User: Here is the target, a bacterial lipoprotein with a Yx(FWY)xxD motif, or possibly one domain of it: MKTITAALAALLLSTAASFAAEAWKEAEVNGTKIYTDANGMTLYTYDKDEKGKTNCYDKCATNWPPLKAKAGAKADDEWSVVDRTDGTKMWAYDGKPVYTFIKDKKAGDVTGDGVAGVWHVVKAD

And here is the starting minibinder: NPEVERLIAEIDAIQQEIQDQFYERYVEAKAAGASEEELRRLIAEMKPYWDRIDELIARLRAQ

Modelled complex:
């Protein structure tokens, strides 16, 4: 009787930070820690943006949707809020506006990395 | 400011042209296993467009 000795799958607890309500989270893809949106979709920076300022509008923003920040969102560590000319807000990491990529189909896709030489995955150090 | 609006519109148009002309070529080449050198050559074709965008951003910053 006492089948209890199967004790301890020393479970590798997911160390994924459980930051419910955050617009971003950390994930690991191919051994690299990256930032994603809340759904696990990879975030990217654009080299033609400036610190605290997006230059990605129209078709650029259609292909690379900004990570939206709700009204009243507040800066948090390296994460800050950038205004868009249409009155909406987006997140920036280390002052760089961040985006998803429409050709990524599922969480963990990184098909936008290196596109046109100016799009780069946001690494979570 | 009409000059600011004009500069923004020109930047947007060039960004759209880069996406229309080069984006699919780059993504498809990478998915097909193109070497880094082949991808760099494709990026080099984009240089005149990026140089123009850099010029326009500098003018916009001066406004």
């Amino acid at each position: 009787m006492k089948t209890i000795t199967a004790a301890l799958a020393a479970l590798l607890l997911s160390t994924a930070a459980s930051f419910a309500a955050e617009a971003w989270k950390e994930a690991e893809v191919n051994g690299t820690k990256i930032y994603t949106d809340a759904n696990g979709m990879t975030l990217y920076t654009y080299d033609k943006d400036e610190k605290g300022k997006t230059n990605c509008y129209d078709k650029c923003a259609t292909n690379w949707p900004p990570l939206k920040a709700k009204a009243g969102a507040k800066a948090d560590d390296e994460w800050s809020v950038v205004d868009r000319t249409d009155g909406t807000k987006m997140w920036a990491y280390d002052g760089k506006p961040v985006y998803t990529f429409i050709k990524d189909k599922k969480a963990g896709d990184v098909t936008g990395d290196g596109v046109a030489g100016v799009w780069h995955v946001v690494k979570a150090d | 400011n009409p000059e600011v609006e004009r500069l923004i519109a020109e930047i947007d148009a060039i960004q759209q042209e880069i996406q229309d002309q080069f984006y699919e070529r780059y993504v498809e080449a990478k998915a097909a296993g193109a070497s880094e050198e082949e991808l760099r050559r494709l990026i080099a074709e984009m240089k005149p467009y990026w140089d123009r965008i850099d010029e326009l951003i500098a003018r916009l910053r001066a406004q």

Where do they meet?

Reply: Two binder helices lie against a site made mostly of loops. The target offers nonpolar surface at Tyr46, Trp64, Phe101 and the stretch from Gly114 to Val118, with charges at Lys48, Glu50, Asp58, Lys59 and Lys103. All structures and binding effects here come from computation, not measurement.

User: Each substitution goes into the working design, the best binder so far. What does Gln15Trp do?

Reply: It is predicted to destabilize the complex. Gln15, on the first helix, rests on the target's Tyr46 and hydrogen-bonds to it and to the Asn55 backbone. Tryptophan gives no reliable binding arrangement, perhaps because its bulky ring cannot reproduce those bonds.

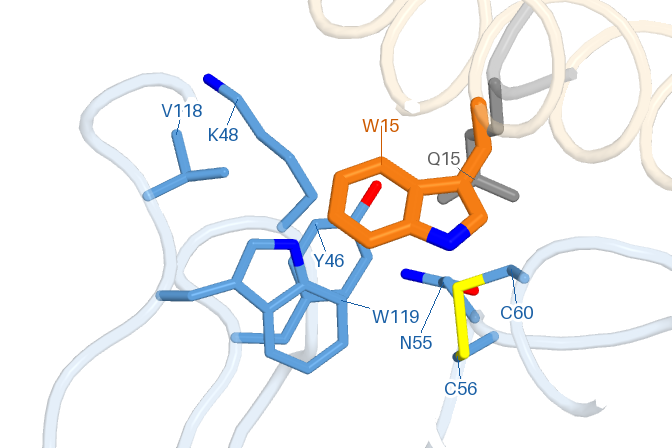
Gln15Trp overlaid on the earlier pose near Tyr46 and Asn55, with the old side chain gray, the new one orange and target residues blue. The close-ups each come from a single predicted structure, whose polar contacts are dashed; the text goes by what most predictions agree on, which may be fewer bonds.

User: And Glu24Tyr?

Reply: This variant is inferior by the score. Glu24, on the first helix, forms a salt bridge with the target's Lys103. Neutral tyrosine cannot supply that pairing, and the binder's placement becomes uncertain.

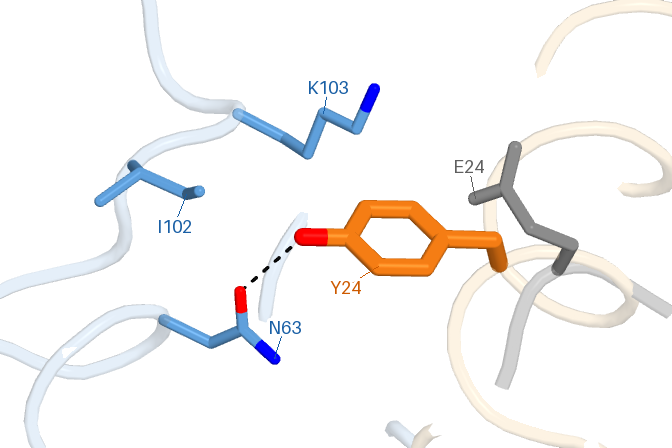
Glu24Tyr beside the target's Asn63, Ile102 and Lys103.

User: What about Arg61Phe?

Reply: It is computed to be unfavorable. Arg61, late in the second helix, pairs with the target's Glu50. Phenylalanine offers that carboxylate no countercharge, which may be why no dependable docking emerges.

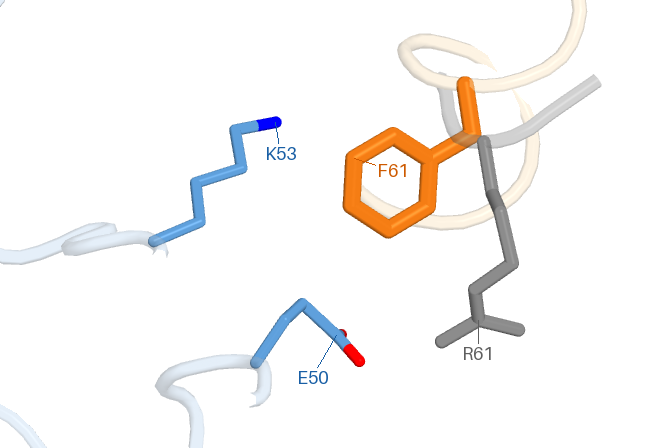
Arg61Phe with the target's Glu50 and Lys53.

User: How does Tyr26Lys fare?

Reply: The variant is predicted to bind more weakly. Tyr26, on the first helix, covers the target's Gly114 and Val115 and hydrogen-bonds to the Gly114 backbone. The lysine variant cannot be placed with confidence; a flexible, charged chain probably covers this loop poorly.

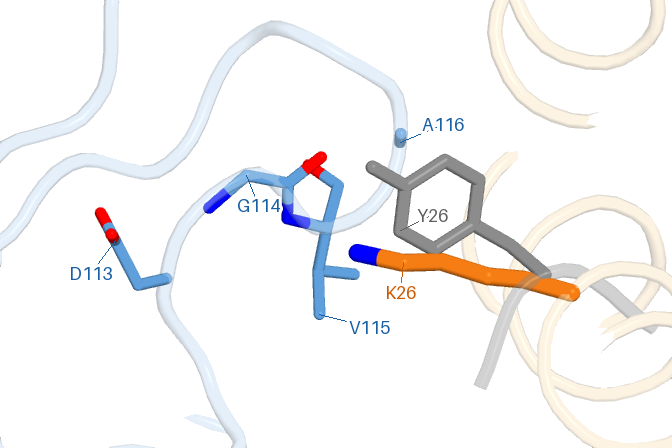
Tyr26Lys overlaid on the earlier pose, by target residues Asp113 to Ala116.

User: What happens with Ile53Asp?

Reply: It is inferior by the score. Ile53, on the second helix, leans on the target's Lys48. Aspartate might seem a natural partner, but it yields no trustworthy pose. Lysine's long hydrocarbon stem may need nonpolar cover here.

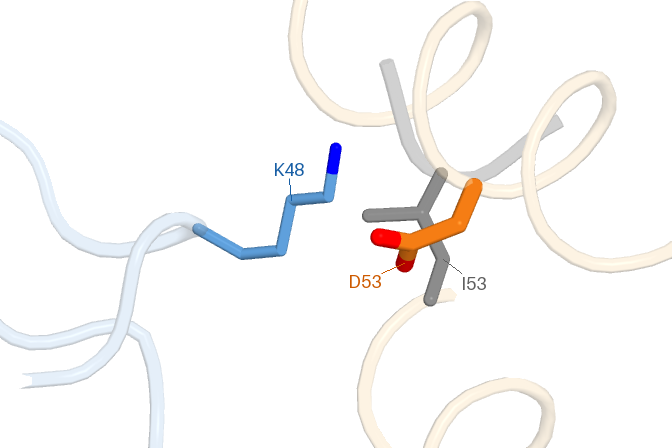
Ile53Asp overlaid on the earlier pose, next to the target's Lys48.

User: And Ile57Ala, a turn further along?

Reply: The prediction is a less stable complex. Ile57 lies against the target's Lys48 and Glu50. Alanine is probably too short to reach across them, though the resulting pose is too uncertain to show this.

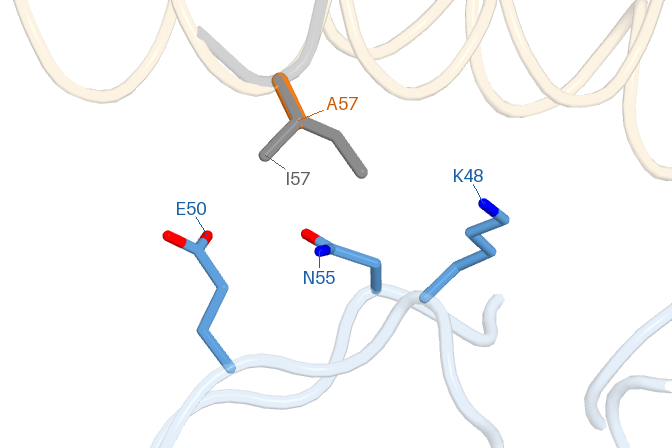
Ile57Ala overlaid on the earlier pose, with the target's Lys48, Glu50 and Asn55.

User: What does Gln15Phe give?

Reply: It is computed to be unfavorable. Like tryptophan, phenylalanine leaves the docking unresolved. Both results suggest that an aromatic ring cannot replace glutamine's slim shape and hydrogen bonds to the target's Tyr46 and Asn55.

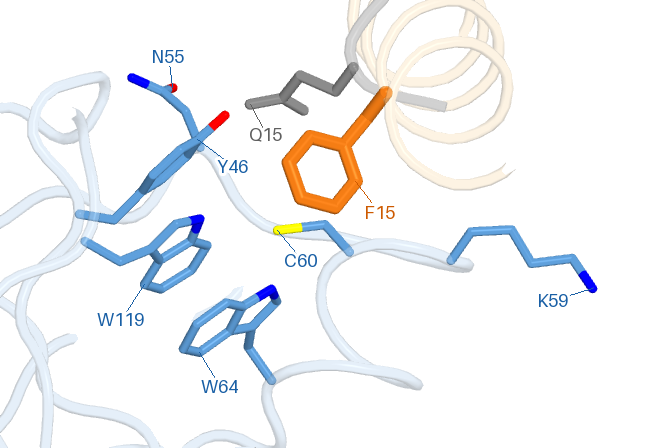
Gln15Phe among the target's Tyr46, Asn55, Cys60 and Trp64.

User: How about Trp50Arg?

Reply: Weaker binding is predicted. Trp50, on the second helix, spreads over the target's Tyr46, Lys48 and Val118. Arginine trades that broad ring for a positive charge near a lysine, a plausible reason why no convincing pose appears.

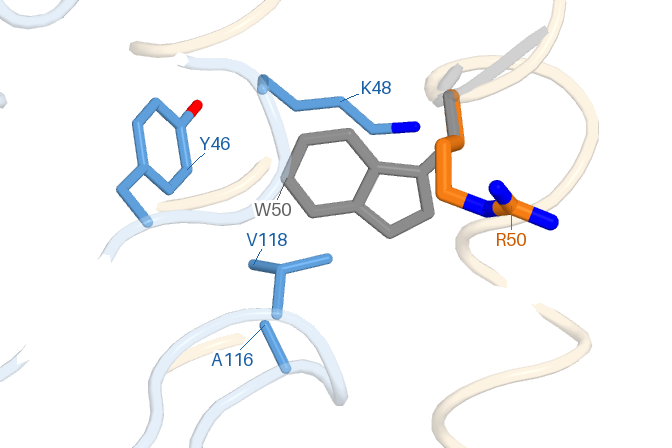
Trp50Arg overlaid on the earlier pose, with the target's Tyr46, Lys48, Ala116 and Val118.

User: What is the effect of Tyr23Ile?

Reply: It is predicted to stabilize the complex greatly, and it enters the working design. Tyr23, on the first helix, touches the target's Trp64, Phe101, Lys103 and Val115. Isoleucine keeps only Phe101 and Val115, but the binder's Val27 now reaches both too, and Gln19 settles against the target's Asn63. The smaller side chain may let the helix seat better.

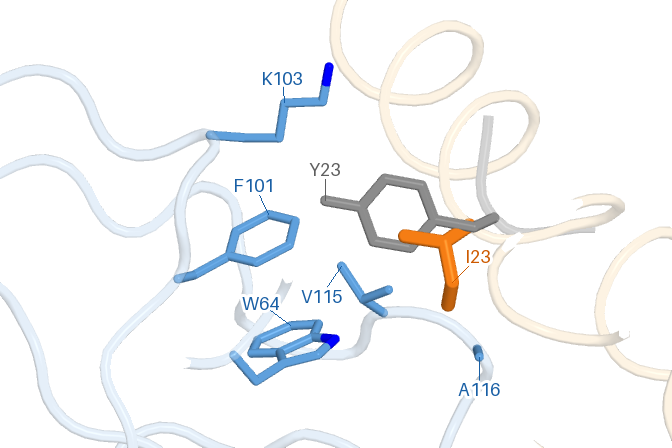
Tyr23Ile amid the target's Trp64, Phe101, Lys103 and Val115.

User: And Trp50Leu?

Reply: It is far inferior by the score. Leucine still touches the target's Lys48 and Val118, but loses Tyr46 and a hydrogen bond that tryptophan makes to the Ala116 backbone in the working design. The binder's Val27 also leaves the target's Val115. Taken with arginine, this suggests the position needs the large indole ring, and that being nonpolar is not enough.

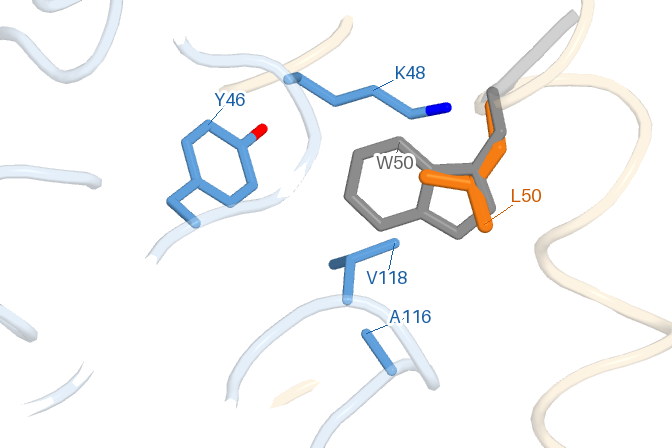
Trp50Leu facing the target's Tyr46, Lys48, Ala116 and Val118.

User: What comes of Tyr26Phe?

Reply: The variant is predicted to bind more tightly, so it becomes the working design. Losing the hydroxyl removes the hydrogen bond to the target's Gly114, yet the ring stays on Gly114 and Val115 and adds Ala116. Given the lysine result, ring packing seems to matter more than that bond.

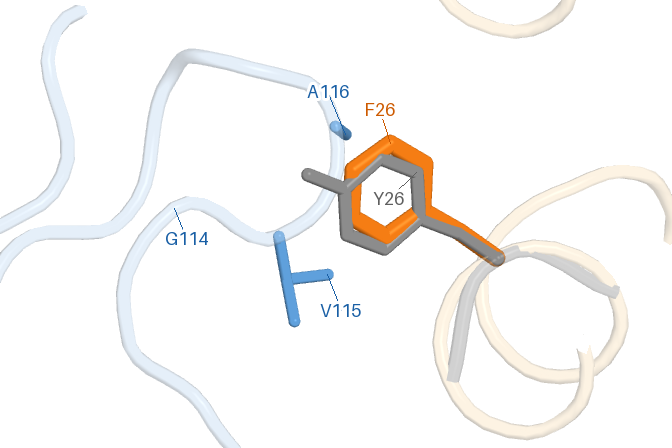
Tyr26Phe against the target's Gly114, Val115 and Ala116.

User: What about Gln19Met?

Reply: The score is essentially unchanged, and glutamine stays. Gln19, on the first helix, now contacts the target's Lys59 and Cys60 and hydrogen-bonds to Asn63 and Trp64. Methionine touches the same residues without those bonds, so its packing may roughly repay their loss.

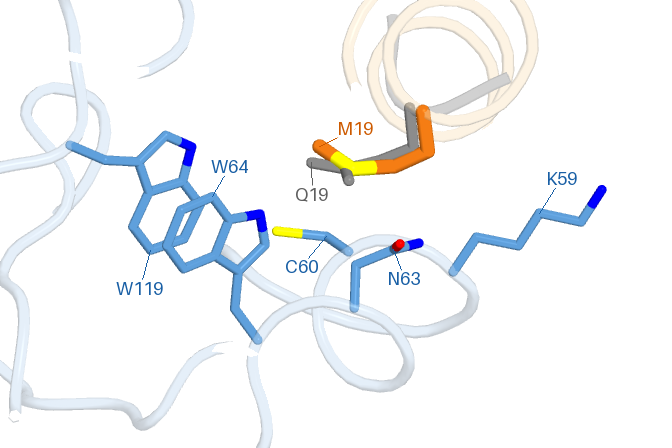
Gln19Met near the target's Lys59, Cys60, Asn63 and Trp64.

User: How does Asp12Asn turn out?

Reply: It is computed to be favorable and is carried forward. Asp12, on the first helix, sits close to another negative charge, the target's Asp58. Asparagine only grazes Asn55, Tyr57 and Asp58 in this model, so the gain probably reflects relief of repulsion.

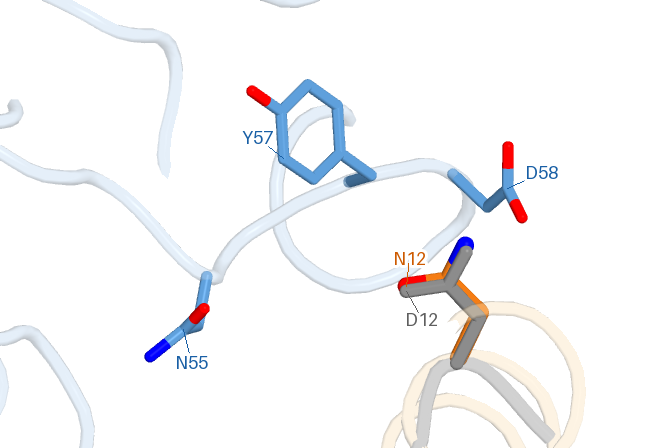
Asp12Asn beside the target's Asn55, Tyr57 and Asp58.

User: And Gln19Ile?

Reply: This one is superior by the score and joins the working design. Isoleucine gives up glutamine's hydrogen bonds and nestles against the target's Lys59, Cys60 and Trp64. Nearby, the binder's Ile23 shifts from the target's Phe101 to Trp64, and Val27 gains Lys103. Since methionine made no difference, the compact, branched shape may count for more than nonpolar character alone.

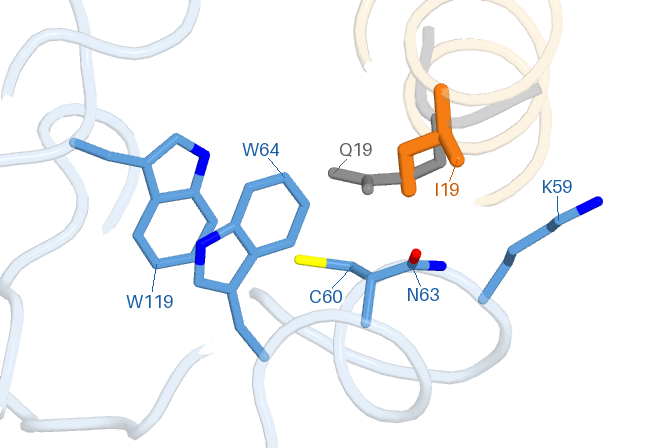
Gln19Ile with the target's Lys59, Cys60, Asn63 and Trp64.

User: What does Glu24Asp do?

Reply: It is computed to be about neutral and is not kept. Glu24 by now only brushes the target's Lys103, whereas aspartate forms a salt bridge with it. That bridge brings no clear gain, so the earlier tyrosine result may reflect bulk as well as lost charge.

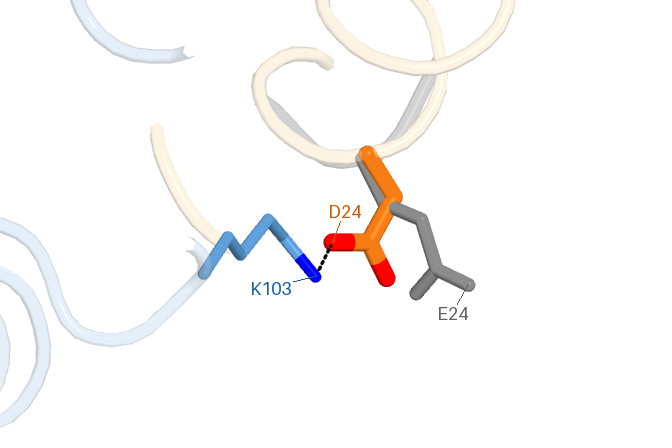
Glu24Asp next to the target's Lys103.

User: How about Ile57Arg?

Reply: It is predicted to destabilize the complex severely. Arginine leaves the target's Lys48 and Glu50 for Asn55, forming no salt bridge. The binder's Ile53 also loses Lys48, Phe26 loses the target's Ala116, and Asn12 loses a hydrogen bond it has in the working design to the target's Asp58. New contacts from the binder's Asp20 and Trp50 do not compensate. As with alanine, isoleucine's nonpolar fit seems to be missed.

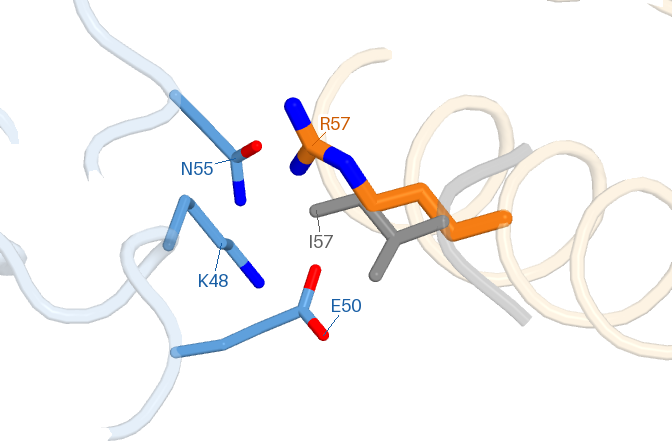
Ile57Arg near the target's Lys48, Glu50 and Asn55.

User: What happens with Ile23Leu?

Reply: Predicted binding is about the same, so isoleucine remains. Leucine exchanges the target's Trp64 and Val115 for Asn63, Phe101 and Lys103. The binder's Ile19 and Val27 lose some packing, while Trp50 gains a hydrogen bond to the target's Ala116 backbone. Either midsized aliphatic residue appears to fit.

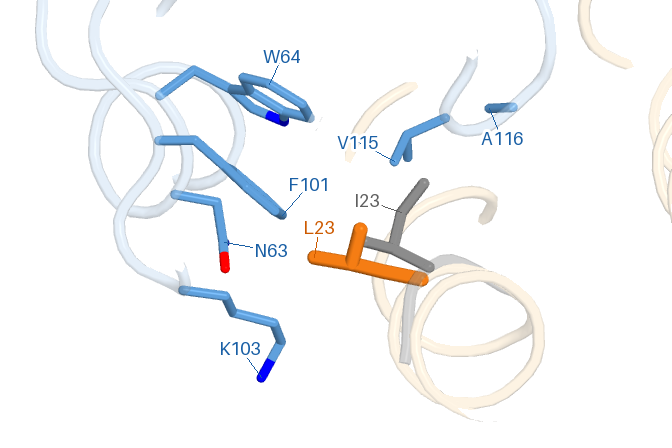
Ile23Leu among the target's Asn63, Trp64, Phe101, Lys103 and Val115.

User: And Gln16Ala?

Reply: It makes no clear difference to the score and is not adopted. Gln16, on the first helix, rests against the target's Lys59, and alanine does too, suggesting that the amide adds little.

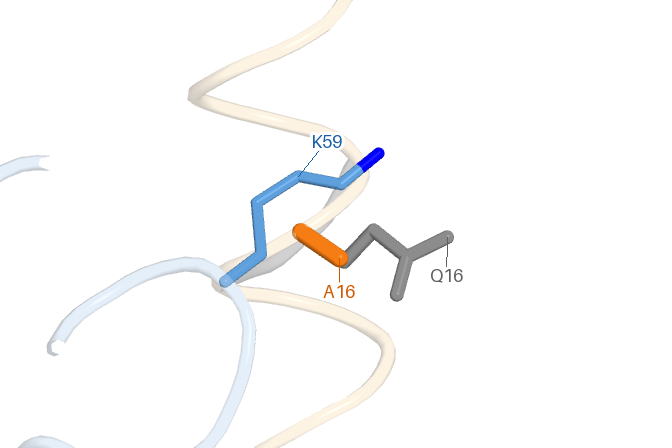
Gln16Ala beside the target's Lys59.

User: Which design is best overall?

Reply: The one carrying Asp12Asn, Gln19Ile, Tyr23Ile and Tyr26Phe. It is far superior to the start by the score, and its interface is predicted with confidence.

Its sequence is: NPEVERLIAEINAIQQEIIDQFIERFVEAKAAGASEEELRRLIAEMKPYWDRIDELIARLRAQ

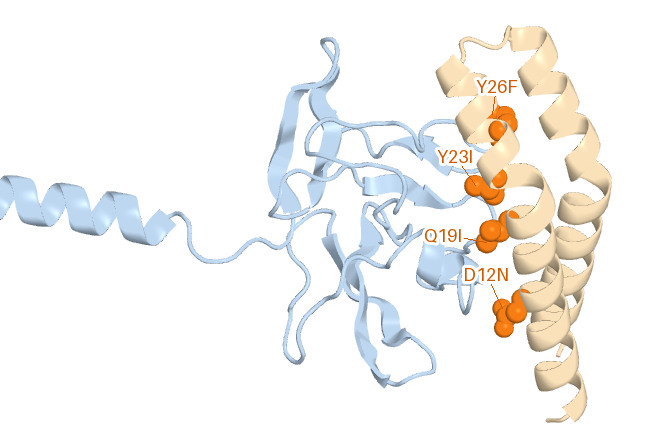
The final complex, with the target pale blue, the binder pale orange and side chains that differ from the start as orange spheres.

User: So what does this target want from a binder?

Reply: On the first helix, the predictions favor compact nonpolar side chains facing the target's Trp64, Phe101 and Val115: isoleucine at binder position 19 and isoleucine or leucine at 23, supported by Val27. They favor phenylalanine at 26, over the target's Gly114 to Ala116, glutamine at 15 for hydrogen bonds to Tyr46 and Asn55, and neutral asparagine at 12 beside Asp58. Position 16 tolerates alanine, and 24 takes either acidic residue.

On the second helix, they favor tryptophan at 50, isoleucines at 53 and 57 against the target's Lys48, and arginine at 61 opposite Glu50. The salt bridges from the binder's Asp20 and Asp54 to the target's Lys59 and Lys48 are also in the final model, but no variant tests them.

The predictions argue against aromatic rings at 15, 24 or 61, tyrosine at 23, a negative charge at 12, and smaller side chains at 50 or 57. They also disfavor the charged replacements tried at 26, 50, 53 and 57, even where an opposite charge on the target lies close by.